# Stepwise mutation of a nanobody modelled against a deazaflavin-dependent oxidoreductase

The target was a nitroreductase family deazaflavin-dependent oxidoreductase from Naasia lichenicola.

Target sequence: MDATDDGQPDQLQFNAQVIEQFRAGGEVQGLHRERLVLLTTTGRRSGEQITAPMMFHLDGGVPVVIASNMGALAHPGWFLNLEADPEVTVELPDKAYRSRAVVLDGAEYDRVWADVTRDSPFFLEHQAQTPRRIPLVSLPAL

Starting nanobody (the binder and first template, numbered sequentially along the chain): EVQLVESGGGVVQPGGSLRLSCVASRITLSGRIMAWYRQTPGNQRDWLATIDFLRFTSYADSVKGRFTVSRDNAKNTVYLQMNSLRPEDTALYYCRDLFEGYWGQGTLVTVSS

Predicted complex (target, then binder):
């Protein structure tokens, strides 16, 4: 789930509920807690901390998030934020940490993309819908 | 214009079954997390069931064991199979895309003797 929608009140309320339930440590209504990460970035225009729930992939135990934005032409807001300021907060179901986000490139991109699309083939459909190369972002602990 | 269109509602007796469909246009459901909600007059929409892009499902306690959500990505459609229907299941039923927050217009289910 990519929380780039900035004008729909019921979606903003839904995302806030997901964040609240996730942080409380219990069930996240309608979602699988173990498949979620909360990524907090610094808003590139506002300077405010912005938290977005999303799914993640593990690469050797390191979370990777996929900036597919469901195949849209534009990058999701959280990706644009971390490009401007790569210091982010990562909240997994059982731990939280600071990360300096790494946008993958070259052979590392190709290797992880192959793993991601094997596990979640719909990302191939998203990539086919847009001329932009869908970014992969590694979130190692500082 | 993106549309989610629910169908399959109707009038049934208690203990009966219905299958609801939600067909999407101008968006592809593959890769999306889809959910079903219901609403009675004067109340908020209540979450019922979710199916993710890998077909993992979750259900509200009130419908667990009676309702089954499924999807057919080739038909761009999500389903809700409702069994053992009770009068309290009477409501307007909506599907929702959890990524962008699109809603359908709803299909009415009435369970009455």
């Amino acid at each position: 789930m990519d929380a780039t929608d900035d004008g729909q009140p019921d979606q903003l309320q839904f995302n806030a509920q997901v964040i609240e339930q996730f942080r409380a440590g219990g069930e996240v209504q309608g979602l699988h807690r173990e498949r979620l990460v909360l990524l907090t970035t610094t808003g590139r225009r506002s300077g405010e901390q912005i938290t977005a729930p999303m799914m993640f992939h593990l690469d050797g135990g390191v979370p990777v998030v996929i900036a597919s934005n469901m195949g849209a032409l534009a990058h999701p807001g959280w990706f644009l934020n971390l490009e401007a300021d790569p210091e982010v907060t990562v909240e997994l179901p059982d731990k939280a940490y600071r990360s300096r986000a790494v946008v993958l490139d070259g052979a590392e991109y190709d290797r992880v993309w192959a793993d991601v699309t094997r596990d979640s083939p719909f990302f191939l459909e998203h990539q086919a819908q847009t001329p932009r190369r869908i970014p992969l972002v590694s979130l190692p602990a500082l | 214009e993106v549309q989610l269109v629910e169908s399959g509602g109707g009038v049934v007796q208690p203990g009966g079954s219905l299958r609801l469909s939600c067909v999407a246009s101008r968006i592809t459901l593959s890769g999306r997390i889809m959910a079903w909600y219901r609403q009675t007059p004067g109340n908020q929409r209540d979450w019922l069931a979710t199916i993710d892009f890998l077909r993992f499902t979750s259900y509200a306690d009130s419908v667990k064991g009676r309702f089954t959500v499924s999807r057919d990505n080739a038909k761009n459609t999500v389903y809700l199979q409702m069994n053992s229907l009770r009068p309290e299941d009477t409501a307007l039923y909506y599907c929702r895309d959890l990524f962008e927050g699109y809603w359908g217009q709803g299909t009415l289910v009435t369970v009455s003797s």

All structures and changes in binding were computed, not measured.

## Step 1: p.Thr50Asp

Binder Thr50, in CDR2, rested against target Gly30 and hydrogen-bonded to its backbone. The p.Thr50Asp mutation was expected to lower affinity for the target. The variant could not be placed reliably, perhaps because a carboxylate suited this close backbone contact less than a neutral hydroxyl. The template was kept.

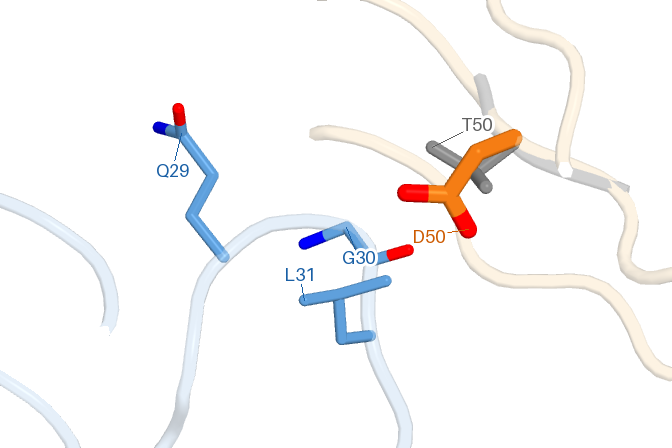
Overlay of p.Thr50Asp on the earlier pose near target Gln29, Gly30 and Leu31, with the old side chain gray, the new one orange and target residues blue. Here and below, any dashes link polar atoms that lie close in one sampled model; only those that persist from model to model count as bonds in the text.

## Step 2: p.Gly31Trp

Binder Gly31, in CDR1, grazed target Met70, Phe122 and His126. The p.Gly31Trp variant's predicted grip on the target was far looser than before. No dependable binding mode emerged, suggesting that the loop could not accommodate the added side chain. Glycine stayed.

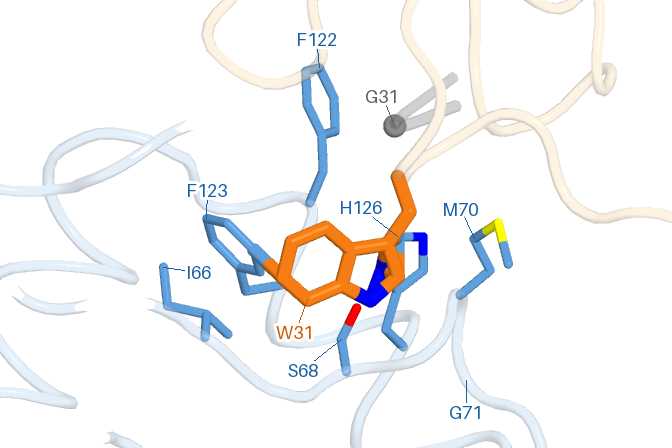
Binder p.Gly31Trp among target residues including Met70, Phe122, Phe123 and His126.

## Step 3: p.Arg96Gln

Binder Arg96, in CDR3, hydrogen-bonded to Gln11 in a target helix. Once p.Arg96Gln was introduced, the nanobody became a weaker binder in the model, and the mutation was dropped. Its placement was uncertain. Glutamine can also donate hydrogen bonds, but may have lacked the reach or positive charge needed beside target Asp10 and Gln11.

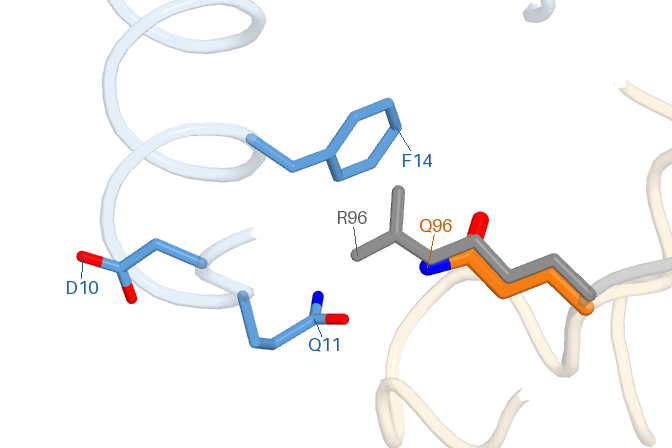
Binder p.Arg96Gln with target Asp10, Gln11 and Phe14.

## Step 4: p.Asp52Val

Binder Asp52, in CDR2, formed a salt bridge with target Arg35. With p.Asp52Val applied, predicted binding was greatly reduced, and the complex could not be modelled with confidence. Valine cannot pair with arginine, so loss of the salt bridge was the likely cause. Aspartate was retained.

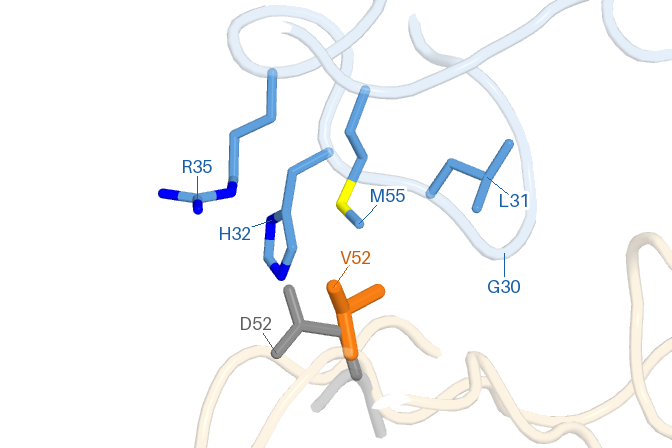
Binder p.Asp52Val near target Leu31, His32, Arg35 and Met55.

## Step 5: p.Asp52Asn

The same binder aspartate, paired with target Arg35, was changed to its neutral amide. Relative to the template, computed binding deteriorated sharply with p.Asp52Asn, again without a reliable pose. Since asparagine preserves size and polarity, both mutations pointed to the negative charge as the important feature. The template stood.

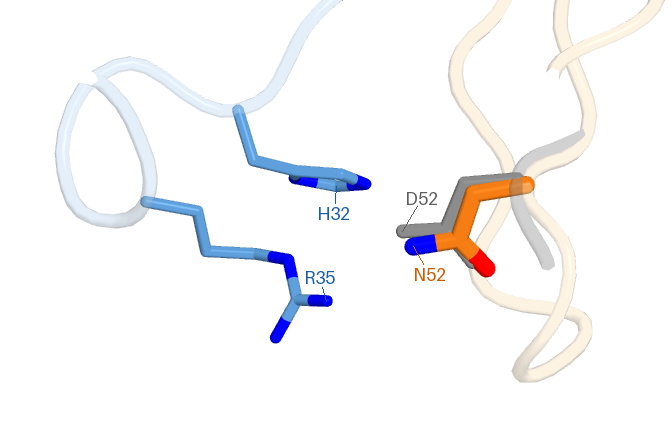
Overlay of p.Asp52Asn on the earlier pose beside target His32 and Arg35.

## Step 6: p.Gly31Thr

Binder Gly31, lightly touching target Met70, Phe122 and His126, was next replaced with threonine. This mutation was expected to lower affinity substantially and was discarded. The binder's position was unresolved. As with tryptophan, there may have been too little room, or the loop may have needed a backbone conformation that favors glycine.

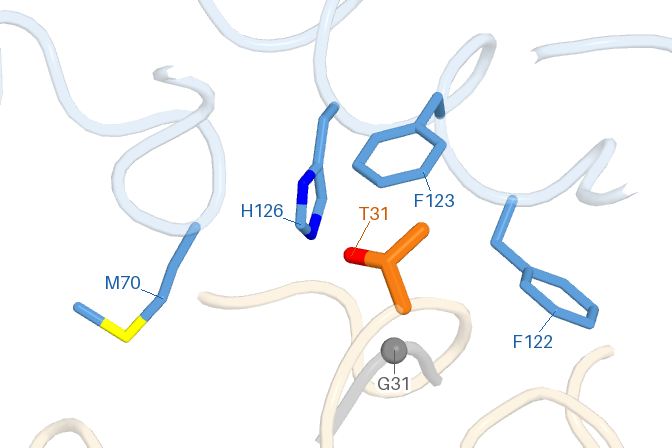
Binder p.Gly31Thr with target Met70, Phe122, Phe123 and His126.

## Step 7: p.Glu100Leu

Binder Glu100, in CDR3, made only marginal contact with target Asp5 and Gln11. The p.Glu100Leu variant's modelled grip was looser than the template's, so glutamate remained. No trustworthy pose was obtained, and the faint original contacts did not explain the loss.

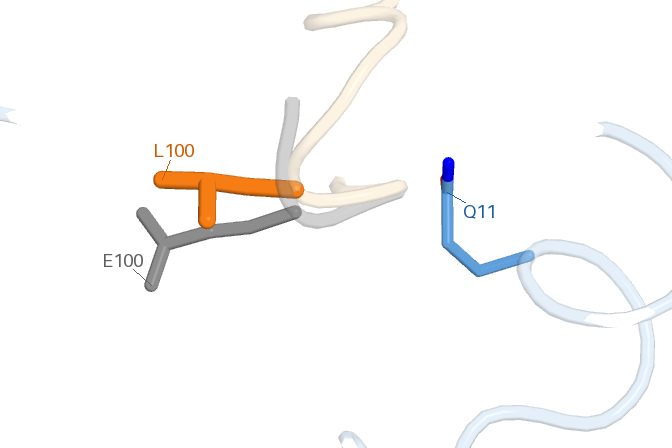
Binder p.Glu100Leu near target Gln11.

## Step 8: p.Phe53Glu

Binder Phe53, in CDR2, lay against target Met55 and Phe122. Once p.Phe53Glu was introduced, the nanobody was predicted to bind far more tightly, and this variant became the template.

Glu53 gave up Met55 but still touched Phe122, and it formed a salt bridge with target Arg35. Elsewhere, binder Phe99 left target Met70 and gained contact with Leu31 and Pro53. Although the site had looked hydrophobic, additional negative charge beside Arg35 apparently outweighed the aromatic packing, possibly helped by the CDR3 adjustment.

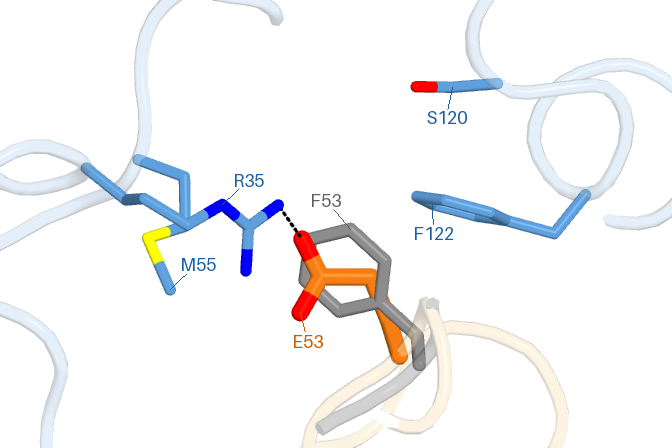
Binder p.Phe53Glu with target Arg35, Met55, Ser120 and Phe122.

## Step 9: p.Ser30Arg

Binder Ser30, in CDR1, hydrogen-bonded to target Glu125 and, through its backbone, to His126. With p.Ser30Arg applied, binding was computed to be much reduced. Arg30 lost these bonds and lay against target Pro121 instead of pairing with Glu125, while binder Glu100 picked up target Met70. The long side chain probably could not reproduce serine's close fit to the helix. Serine was kept.

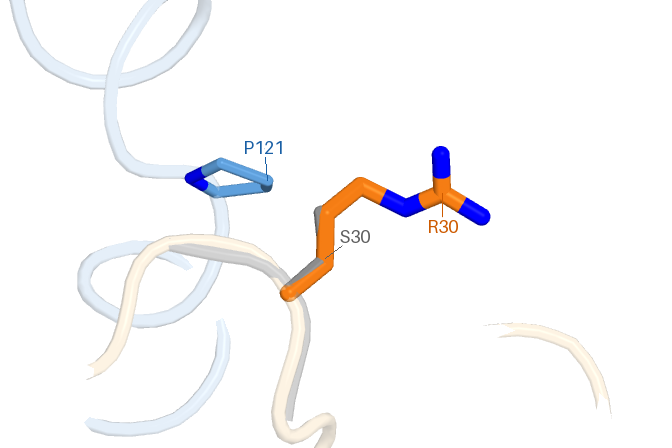
Binder p.Ser30Arg beside target Pro121, with the old binder overlaid on the new pose.

## Step 10: p.Phe56Tyr

In the template, binder Phe56 of CDR2 only brushed target His32 and Arg35. Predicted binding persisted essentially unchanged with p.Phe56Tyr, which was not carried forward. Tyr56 leaned on Arg35, but its hydroxyl gained no hydrogen bond, suggesting that either ring served equally well.

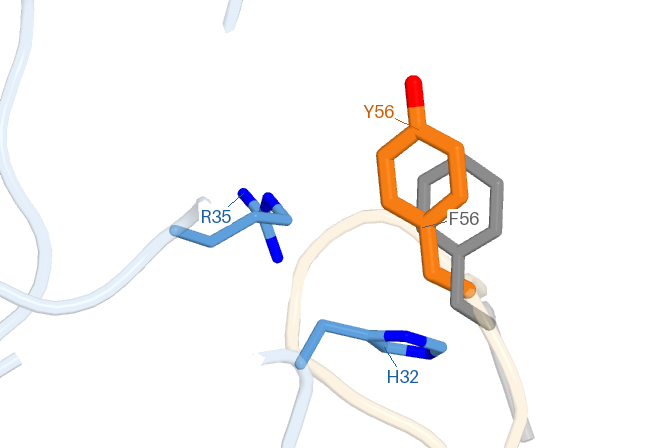
Binder p.Phe56Tyr with target His32 and Arg35.

## Step 11: p.Gly101Ala

Binder Gly101, in CDR3, was in slight contact with target Gln11. The p.Gly101Ala mutation was expected to lower affinity and was not adopted. Ala101 pressed against target Asp10 and Gln11 and made a backbone hydrogen bond to Gln11, but the template's salt bridge between binder Arg96 and target Asp10 disappeared. The new contacts evidently did not repay that loss.

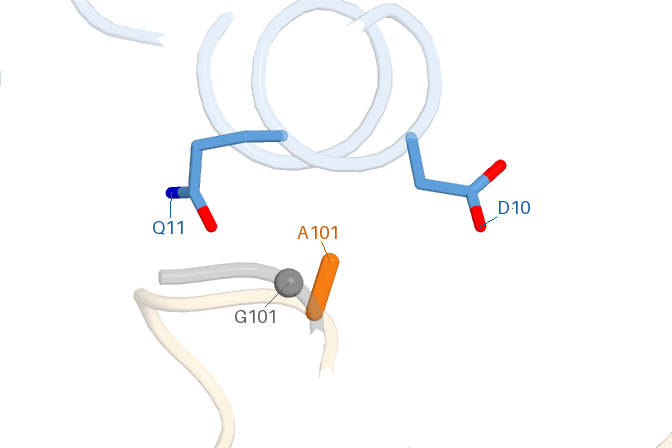
Binder p.Gly101Ala with target Asp10 and Gln11.

## Step 12: p.Arg55Asp

Binder Arg55, in CDR2, had no persistent contact with the target. The p.Arg55Asp variant's predicted grip was tighter than before, and it became the template. Asp55 likewise made no lasting contact, although binder Glu100 now met target Met70. The contacts gave no clear explanation, but a more negative CDR2 may have favored the approach to target Arg35.

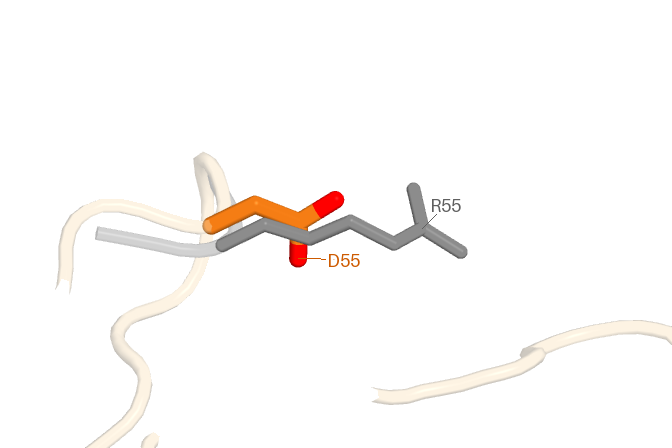
Binder p.Arg55Asp, with no target residue near enough to be drawn.

## Step 13: p.Glu100Thr

Binder Glu100 now rested on target Met70. Once p.Glu100Thr was introduced, the nanobody became a weaker binder by prediction, so the template was unchanged. Thr100 lost Met70 and merely skimmed target Gln11. Together with the leucine variant, this suggested that glutamate's length or charge mattered, although no salt bridge accounted for it.

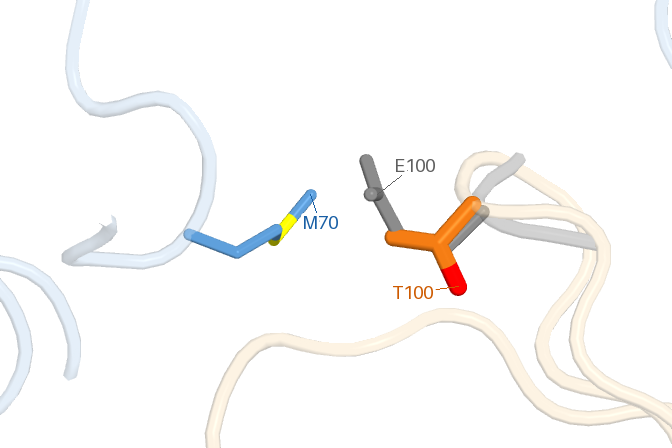
Binder p.Glu100Thr near target Met70.

## Step 14: p.Leu98Phe

Binder Leu98, in CDR3, contacted target Phe14 and Leu31 and made a backbone hydrogen bond to Gln11. With p.Leu98Phe applied, modelled binding was roughly maintained. Phe98 kept the hydrogen bond and the Leu31 contact but exchanged Phe14 for Gly30, and binder Glu100 lost target Met70. The larger side chain seemed to redistribute packing without net benefit, and leucine stayed.

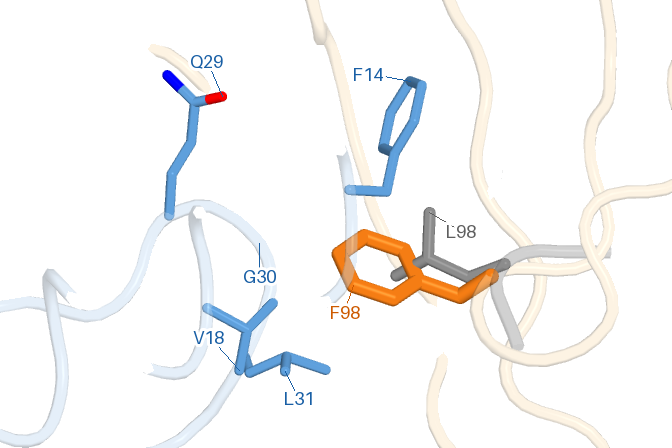
Binder p.Leu98Phe with target Phe14, Val18, Gln29, Gly30 and Leu31.

## Step 15: p.Glu53Asp

Binder Glu53 formed a salt bridge with target Arg35 and touched Phe122. Relative to the template, predicted binding improved with p.Glu53Asp, and the mutation was carried forward. Asp53 had the same partners, so the contacts alone did not explain the gain. The shorter acid may have held its charge beside Arg35 at a smaller cost in flexibility.

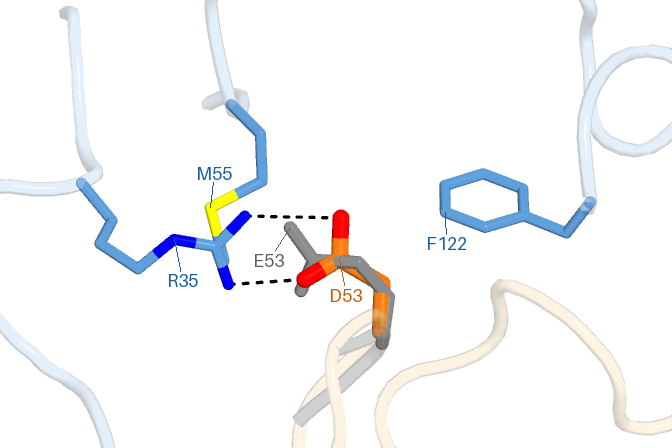
Binder p.Glu53Asp with target Arg35, Met55 and Phe122.

## Step 16: p.Thr57Ala

Binder Thr57, in CDR2, hydrogen-bonded through its backbone to target His32. The p.Thr57Ala mutation was expected to weaken binding and was set aside. Ala57 had no stable target contact, and neighboring Phe56 lost target Arg35, although binder Ile33 gained target Leu31. Because alanine has the same backbone atoms, threonine's β-branched side chain had probably helped to position this segment.

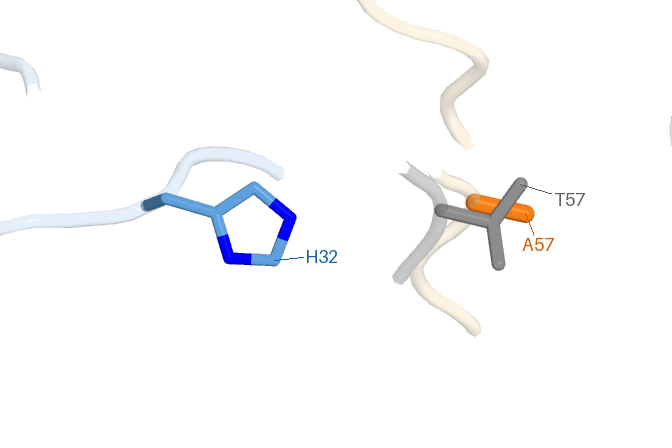
Binder p.Thr57Ala beside target His32.

## Step 17: p.Ser58Thr

Binder Ser58, in CDR2, sat against target Gly30. The p.Ser58Thr variant's computed grip was no appreciably tighter or looser than before, and serine was retained. Thr58 hydrogen-bonded to the Gly30 backbone and touched target His32, while binder Gly101 gained a backbone hydrogen bond to target Gln11. These additions brought no evident advantage, perhaps because they replaced similar bonds to water.

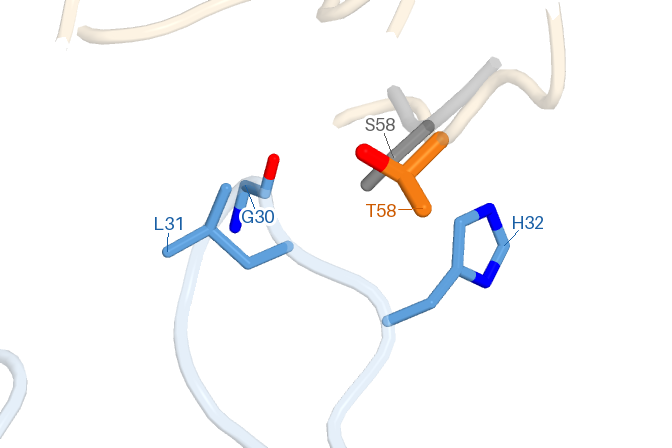
Binder p.Ser58Thr with target Gly30, Leu31 and His32.

## Step 18: p.Gly31Ser

Binder Gly31 still made glancing contact with target Met70, Phe122 and His126. Once p.Gly31Ser was introduced, the nanobody was predicted to be a far weaker binder, with no credible pose, and glycine was kept. Serine, threonine and tryptophan had all fared poorly, implying that the position needed glycine's lack of a side chain or its backbone freedom.

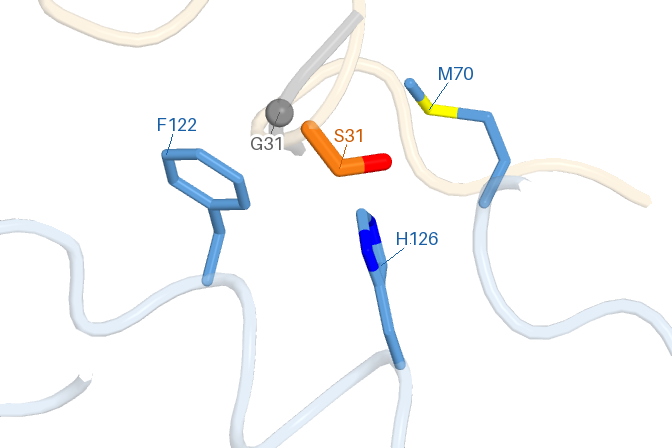
Overlay of p.Gly31Ser on the earlier pose near target Met70, Phe122 and His126.

## Final design

The best design was the template from step 15, which differed from the start by p.Phe53Asp (reached through glutamate) and p.Arg55Asp. It was predicted to bind far better than the starting nanobody, and its interface was modelled with confidence.

Final sequence: EVQLVESGGGVVQPGGSLRLSCVASRITLSGRIMAWYRQTPGNQRDWLATIDDLDFTSYADSVKGRFTVSRDNAKNTVYLQMNSLRPEDTALYYCRDLFEGYWGQGTLVTVSS

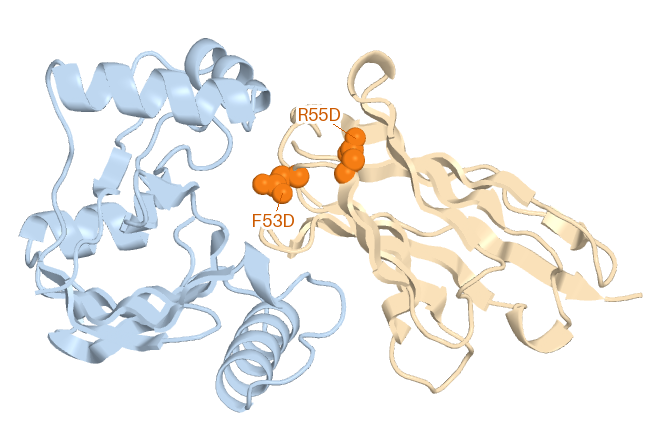
The whole final complex, with the target pale blue, the binder pale orange and side chains that differ from the start as orange spheres.

## What the predictions favored at this target

The predictions favored negative charge facing target Arg35, supplied by binder Asp52 and Asp53. At position 53, either acid was preferred to phenylalanine, with aspartate ahead. Aspartate was also preferred to arginine at nearby position 55, despite making no steady contact.

Against the target's Glu125–His126 helix, the models favored hydrogen-bonding Ser30 and an unsubstituted Gly31 in the binder. Along the target's Gly30–His32 loop, they favored threonine at binder positions 50 and 57. Near target Asp10 and Gln11, they favored the binder's long, positive Arg96 and minimal Gly101, with glutamate at position 100. Conservative exchanges were tolerated at binder positions 56 (Phe or Tyr), 58 (Ser or Thr) and 98 (Leu or Phe).

The predictions argued against neutralizing binder Asp52 or Arg96, placing an acid at position 50 or arginine at position 30, stripping Thr57 down to alanine, replacing Glu100 with a neutral residue, and adding a side chain to Gly31 or Gly101.